Scientist: The target is a SprT-like domain-containing protein from Flaviflexus, possibly a single domain of it: MELEAARDLATTLIARHGLDWGFGWDHARRRAGQANFTLRRITLSKHLTTLCSEEQVRQTVLHEIAHALVGPGHGHGAVWKRMAHRIGADSSRVTGPDFPRVAAPWRATCSAGHTHERFRLPKGTVSCGYCSRSYSTKHALSWVRAGE

The starting design is a 73-residue minibinder: MDRPPYFYAPGSLSPEEREAHLQELYREGLQALRYSSSPEDELIEIVEEYGALTGVESPREDFMRRLEEIARQ

Backbone model:
């Protein structure tokens, strides 16, 4: 979906449900949307939104609106589920195999040929766990940015 | 099944750095479970890092138990 159109859809839905909340973009690659109670803001992933249909964006926004309407501390429990049902949010539409995925940006291949793909770099020097059950300098991983 | 995909080099993290990273993983895990549209996908790498930092036999089960204890406080 075009990002400007997704922003217009999200801000329209937020206002339609009576929320005095803002809209923003984030850079998540594995989270389509989030409710930020500190900032009173619904955010969408820039990366995932460009890959989503309008219906997928609508469902992501409605999911977060349900969190905003019921307040913090409910997670995905019964209170949230009842609100989600009332506003037409279907969590299967944002968690299923048909939902877009962004490729992991980091890759390493160990000396034995095991491939590692990660969204998050480890915090320090690591070795391949498939080659050894403890750190092994022989199997140390060197991370490169995939596809770029 | 539950083996970590990588192991840290000895001395690459101080005890203080390791503890700070564990606390960040707990916060991130709770945030994902509570408010993320995709908590299962976000937890994959969090749990793998938890296993690499702690060395526990069943990182997923141990991590989830710790989150339940924290959420109960």
């Amino acid at each position: 979906m075009e990002l400007e159109a997704a922003r217009d859809l999200a801000t329209t839905l937020i206002a339609r449900h009576g929320l005095d909340w803002g809209f923003g973009w984030d850079h998540a690659r594995r989270r389509a949307g989030q409710a930020n109670f500190t900032l009173r803001r619904i955010t969408l992933s820039k990366h995932l939104t460009t890959l989503c249909s309008e219906e997928q964006v609508r469902q992501t926004v409605l999911h977060e609106i349900a969190h905003a309407l019921v307040g913090p501390g409910h997670g995905h429990g019964a209170v949230w589920k009842r609100m989600a049902h009332r506003i037409g949010a279907d969590s299967s539409r944002v968690t299923g195999p048909d939902f877009p995925r962004v490729a992991a940006p980091w890759r390493a291949t160990c000396s034995a040929g095991h491939t590692h793909e990660r969204f998050r770099l480890p915090k320090g020097t690591v070795s391949c766990g498939y080659c050894s059950r403890s750190y092994s300098t022989k199997h140390a991983l060197s991370w490169v940015r995939a596809g770029e | 099944m539950d083996r970590p995909p990588y192991f840290y080099a000895p001395g690459s993290l101080s005890p203080e750095e390791r503890e700070a990273h564990l606390q960040e993983l707990y916060r991130e895990g709770l945030q994902a479970l509570r408010y993320s549209s995709s908590p299962e996908d976000e937890l994959i790498e969090i749990v793998e890092e938890y296993g690499a930092l702690t060395g526990v036999e069943s990182p997923r089960e141990d991590f989830m138990r710790r989150l339940e204890e924290i959420a109960r406080q």

How does it sit?

Colleague: The binder's strand, Y6 to Y8, pairs with the target's strand around S127. Its S37 loop lies against target H63, and its acidic second helix faces target R30, R31, R101 and R118. All structures and binding outcomes here are computed, not measured.

Scientist: Does P5V/S37Y leave the binder's affinity intact?

Colleague: Predicted affinity actually increases. Binder V5 keeps proline's contacts. Y37 trades serine's hydrogen bonds to target A32 and G33 for packing against Q59, T60, H63, T95 and F99, plus a backbone bond to T95. Filling that pocket plausibly helps, though neither mutation is tested alone. This becomes the parent sequence, the base for further mutations.

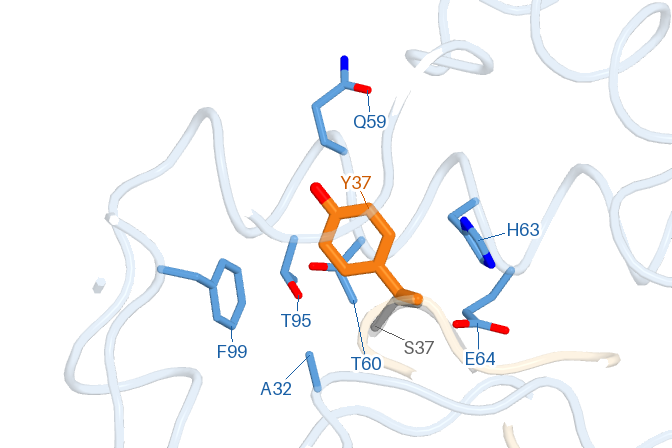
S37Y, with the old side chain gray, the new one orange, and target residues including T60, H63 and T95 blue. The close-ups each come from a single predicted structure, whose polar contacts are dashed; only those that persist from model to model count as bonds in the text.

Scientist: How would you describe the impact of F7L/Y35I?

Colleague: Strongly negative, most likely. In the parent sequence, F7 rests against target R133, S134 and Y135, and binder Y35 against target H67. The variant cannot be placed reliably, so blaming lost aromatic packing is only a guess.

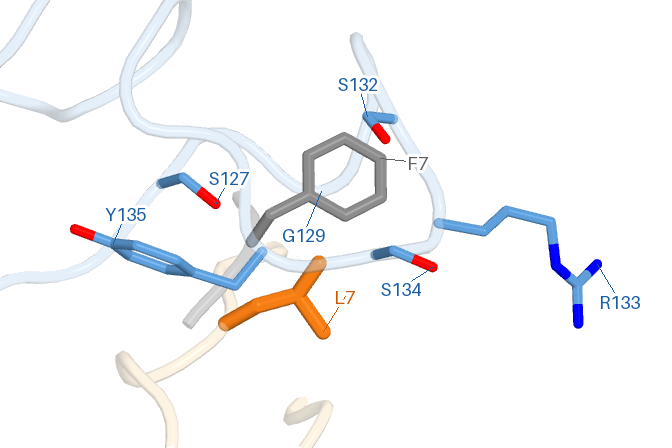
F7L beside target S127, R133 and Y135.

Scientist: Is F7Y/S12A/I44R a stronger binder than the parent sequence, or a weaker one?

Colleague: A stronger one, by prediction, and all three mutations carry forward. Binder Y7 keeps phenylalanine's packing and adds a hydrogen bond to the target's R133 backbone. Binder A12 stays peripheral, and R44 gives up isoleucine's contact with target R30. The added hydroxyl is a plausible, unproven explanation.

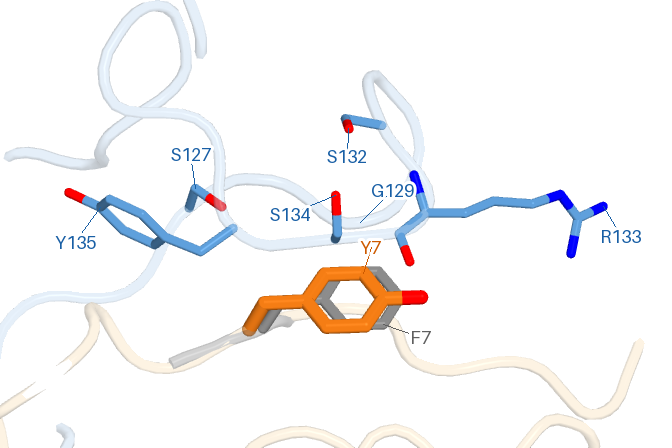
F7Y beside target R133, S134 and Y135.

Scientist: Does affinity survive Y8L/A9N?

Colleague: No, predicted affinity drops. Binder L8 still touches target G124 and V126, but loses tyrosine's packing against P122 and K123 and its bond to the K123 backbone. Binder N9 keeps alanine's contacts, so leucine's shorter reach seems the likelier cause.

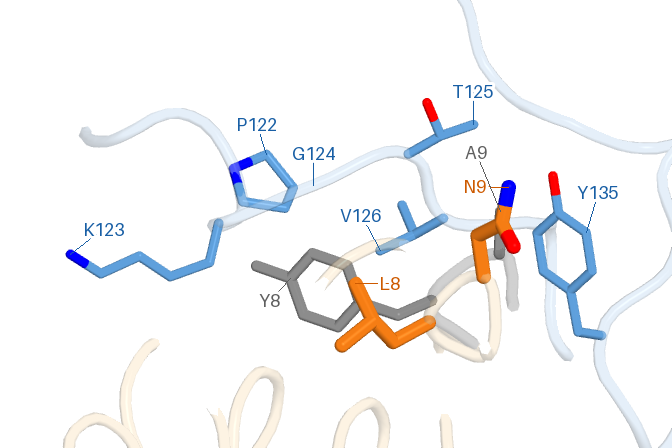
Y8L/A9N beside target P122, K123, T125 and V126.

Scientist: What is the impact of P4W/Y37H?

Colleague: Negative, as modelled. Binder W4 only grazes the target. H37 still touches target H63 and V94 and picks up A32 and F99, but loses T60, R93 and T95. The smaller ring may fill this pocket less well.

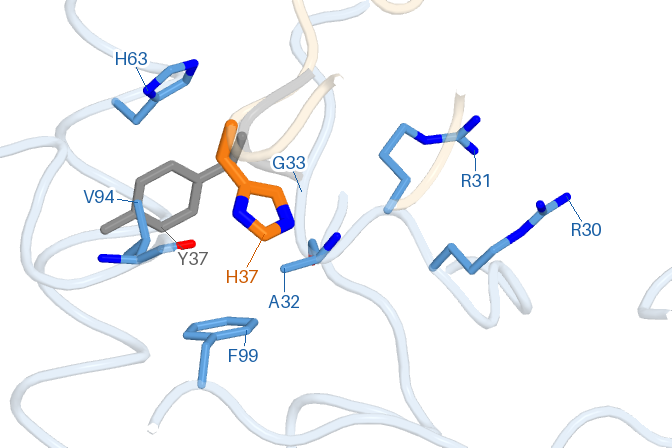
Y37H among target A32, H63, V94 and F99.

Scientist: Is A9G/A12L stronger or weaker?

Colleague: Weaker, in the prediction. Binder G9 keeps the backbone bond to target T125, but without a methyl group it no longer nestles against T125 and Y135. Glycine may also loosen the loop. Binder L12 gains contact with target G124, apparently without compensating.

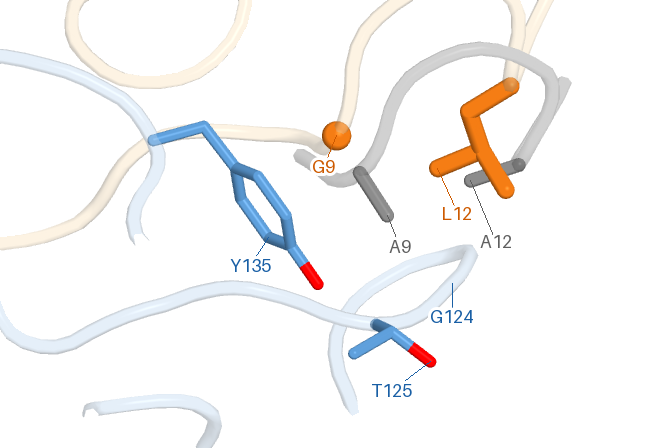
A9G/A12L beside target G124, T125 and Y135.

Scientist: Does A9T/Y35S leave affinity intact?

Colleague: No, computed affinity falls. Binder T9 adds hydrogen bonds to target T125 and Y135. Binder S35 keeps its backbone bonds, but loses the ring's packing against target H67 and the bond to G73. That loss may outweigh the new polar contacts.

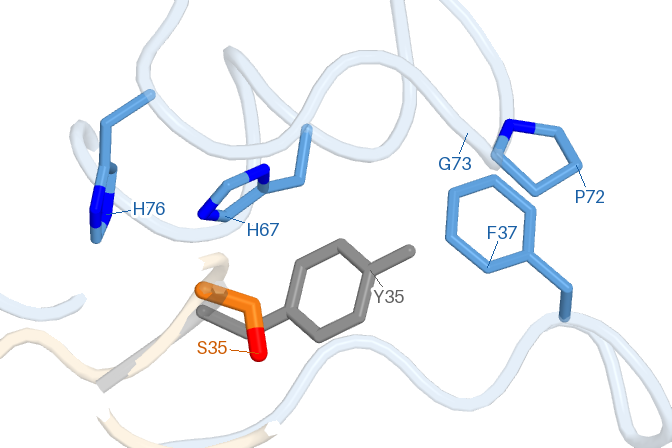
Y35S near target H67, P72 and G73.

Scientist: How does A12W/R34K/E45L affect binding?

Colleague: Very negatively, the predictions suggest. Binder E45 forms salt bridges with target R30 and R118 and hydrogen bonds to the F119 and R120 backbone, whereas leucine keeps only F119 packing. Binder W12 gains contact with target K123 and G124, while binder K34 stays marginal. Removing a carboxylate from so positive a site is the likeliest cost.

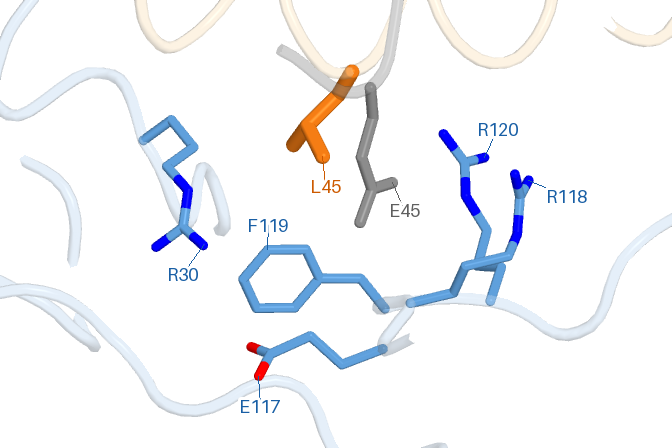
E45L among target R30, R118, F119 and R120.

Scientist: Which better describes L33F/R34H/E42D, stronger or weaker?

Colleague: A weaker binder is predicted. Binder positions 33 and 34 lose their faint contacts around target H76. Binder D42 keeps its charge but, being shorter, loses glutamate's packing against target R30 and R31. Backbone bonds from binder Y35 and Y37 also disappear, so the damage may be spread out.

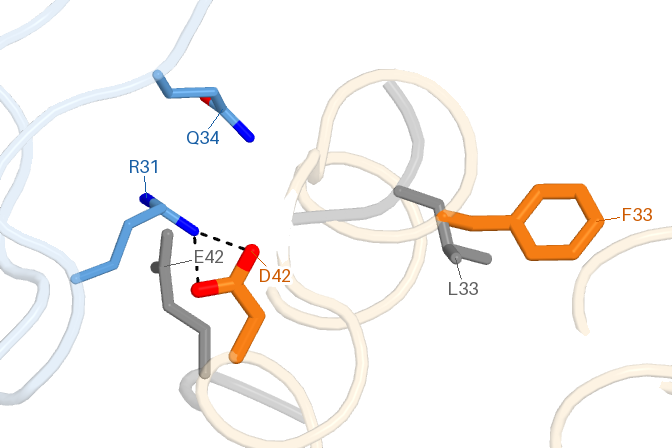
E42D and L33F near target R31 and Q34, with the old binder laid onto the new pose.

Scientist: Is affinity preserved with Y37S/E49D?

Colleague: No, it is expected to drop. Binder S37 regains its bonds to target A32 and G33 but surrenders most of tyrosine's packing, and neighbouring binder Y35 loses hydrogen bonds. Binder D49 keeps the salt bridge to target R118 and adds R120, so suspicion falls on the serine.

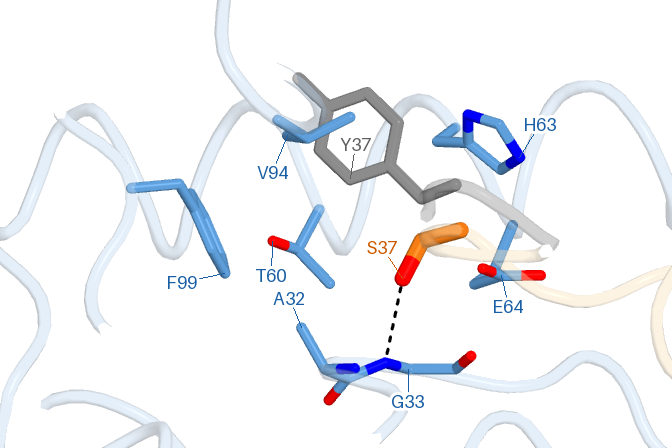
Y37S among target A32, G33, T60 and H63.

Scientist: How would you describe the impact of D41H/E49D?

Colleague: Positive, according to the predictions, and this becomes the parent sequence. Binder H41 exchanges a salt bridge with target R101 for packing against R30, R101 and F119. A ring can lie along arginine side chains, which may suit this spot. Binder D49 again bridges target R118 and R120. It appears in both a losing and a winning round, so its own contribution is unresolved.

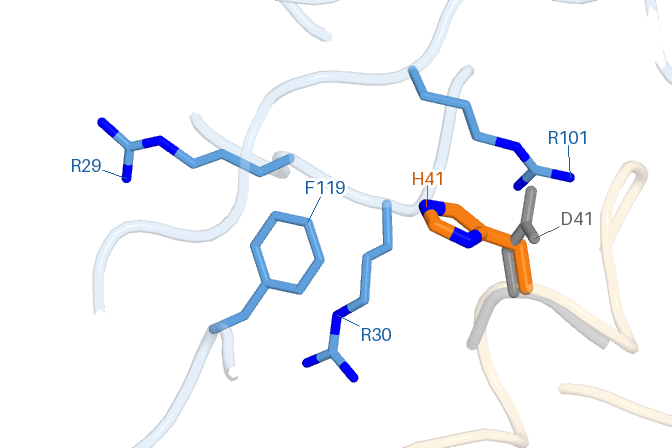
D41H among target R30, R101 and F119.

Scientist: Does L33Y/E45D make a stronger binder or a weaker one?

Colleague: A much weaker one, as modelled. Binder Y33 keeps the backbone bond to target H76. Binder D45 still bonds to the target backbone but loses the salt bridges to R30 and R118. This suggests that position 45 needs glutamate's reach as well as its charge.

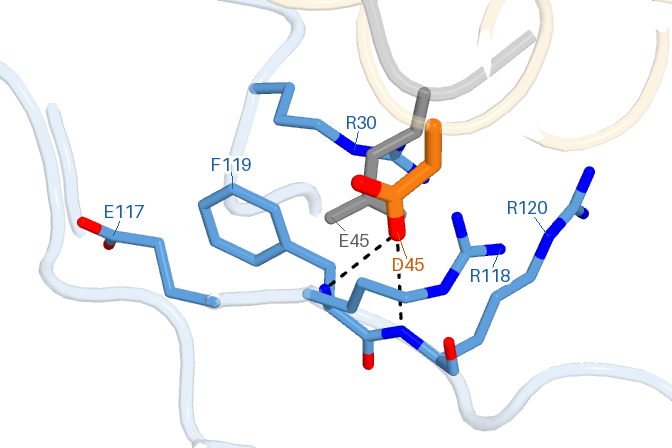
E45D among target R30, R118, F119 and R120.

Scientist: Does Y7F/Y37S/H41A leave affinity intact?

Colleague: No, predicted affinity drops sharply. Binder F7 loses the bond to target R133, binder S37 gives up most of the pocket packing, and binder A41 merely brushes target R30. Each removes contacts, so none can take the blame alone.

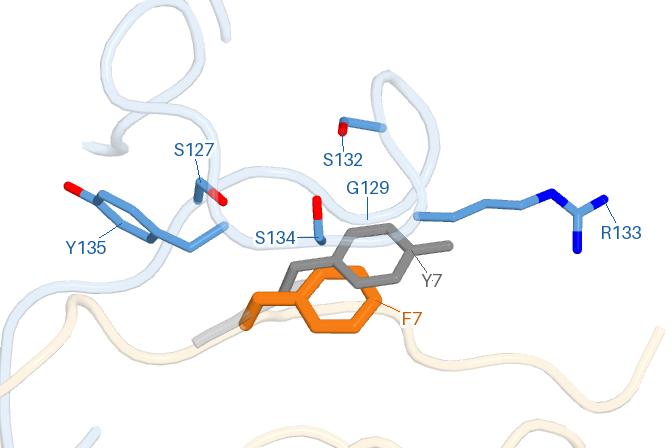
Y7F beside target R133, S134 and Y135.

Scientist: What effect does Y7R/Y8D/E48Y have?

Colleague: A strongly negative one is expected. Binder R7 retains most of tyrosine's contacts but brings positive charge near target R133. Binder D8 loses the snug fit along target P122 to G124, and binder Y48 cannot keep the salt bridge to target R118. Both strand and helix probably suffer.

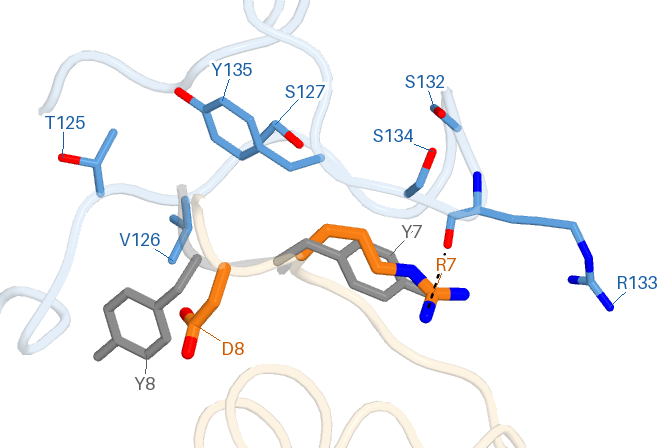
Y7R/Y8D beside target V126, S127, R133 and Y135.

Scientist: Is R34S/R44F/E45W stronger or weaker than the parent sequence?

Colleague: Far weaker, by prediction, with no dependable binding position from which to read contacts. Beforehand, binder R34 bonds through its backbone and R44 hardly meets the target. Replacing the well-connected E45 with a bulky, uncharged ring is therefore the natural suspect.

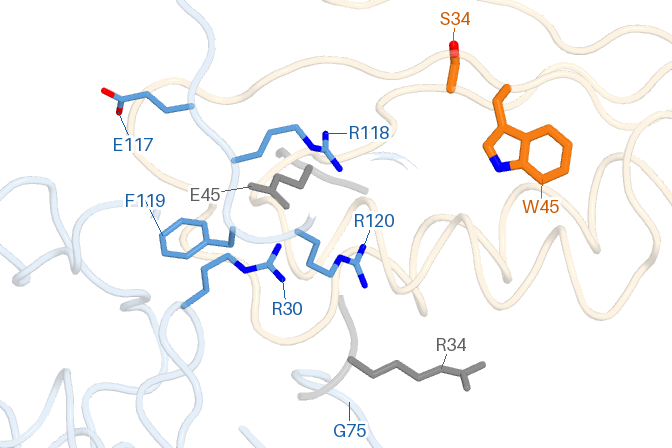
E45W and R34S near target R30, G75 and R118, with the variant laid onto the earlier design's pose.

Scientist: Does affinity hold with Y7F/E24L?

Colleague: No, computed affinity drops. Binder F7 again keeps its packing but lacks the hydroxyl for the target's R133 backbone, while binder L24 loses a salt bridge to target K123. Either loss could matter.

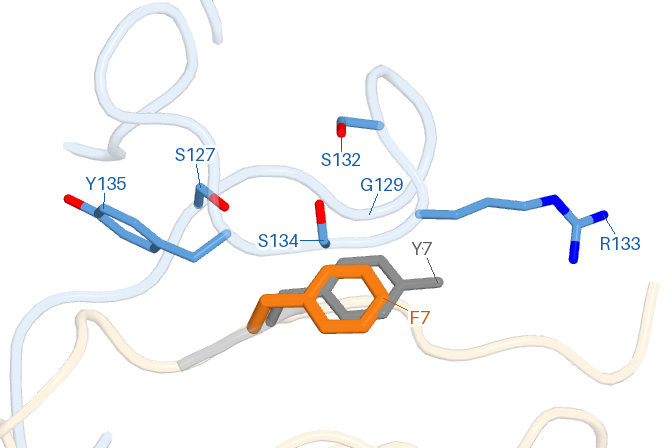
Y7F beside target S127, R133 and Y135.

Scientist: Which design is best overall?

Colleague: The one carrying P5V/F7Y/S12A/S37Y/D41H/I44R/E49D, which has a confidently modelled interface and is predicted to bind far better than the start: MDRPVYYYAPGALSPEEREAHLQELYREGLQALRYSYSPEHELREIVEDYGALTGVESPREDFMRRLEEIARQ

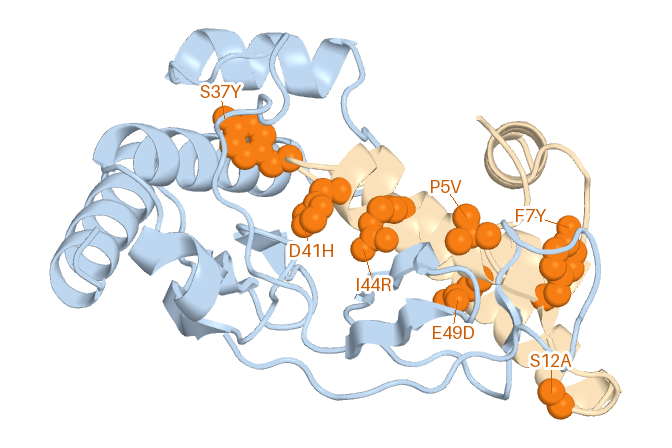
The final complex, with the target pale blue, the binder pale orange, and side chains that differ from the start as orange spheres.

Scientist: So what does this target want from a binder?

Colleague: The mutations come in groups, so individual preferences are inferred. The predictions favor a binder strand paired with target S127, with tyrosines at 7 and 8 that both pack and hydrogen-bond, followed by alanine at 9. They favor tyrosine at binder 35, against target H67, and at binder 37, in the pocket around target H63 and T95.

Facing the target's arginines, they favor histidine at binder 41 amid acidic residues at 42, 45, 48 and 49, with binder E24 meeting target K123. Glutamate at 45 looks especially important, since every variant replacing it fares far worse. They argue against shrinking the interface tyrosines, neutralizing the salt-bridging glutamates, or assuming that aspartate can stand in for glutamate at 42 or 45.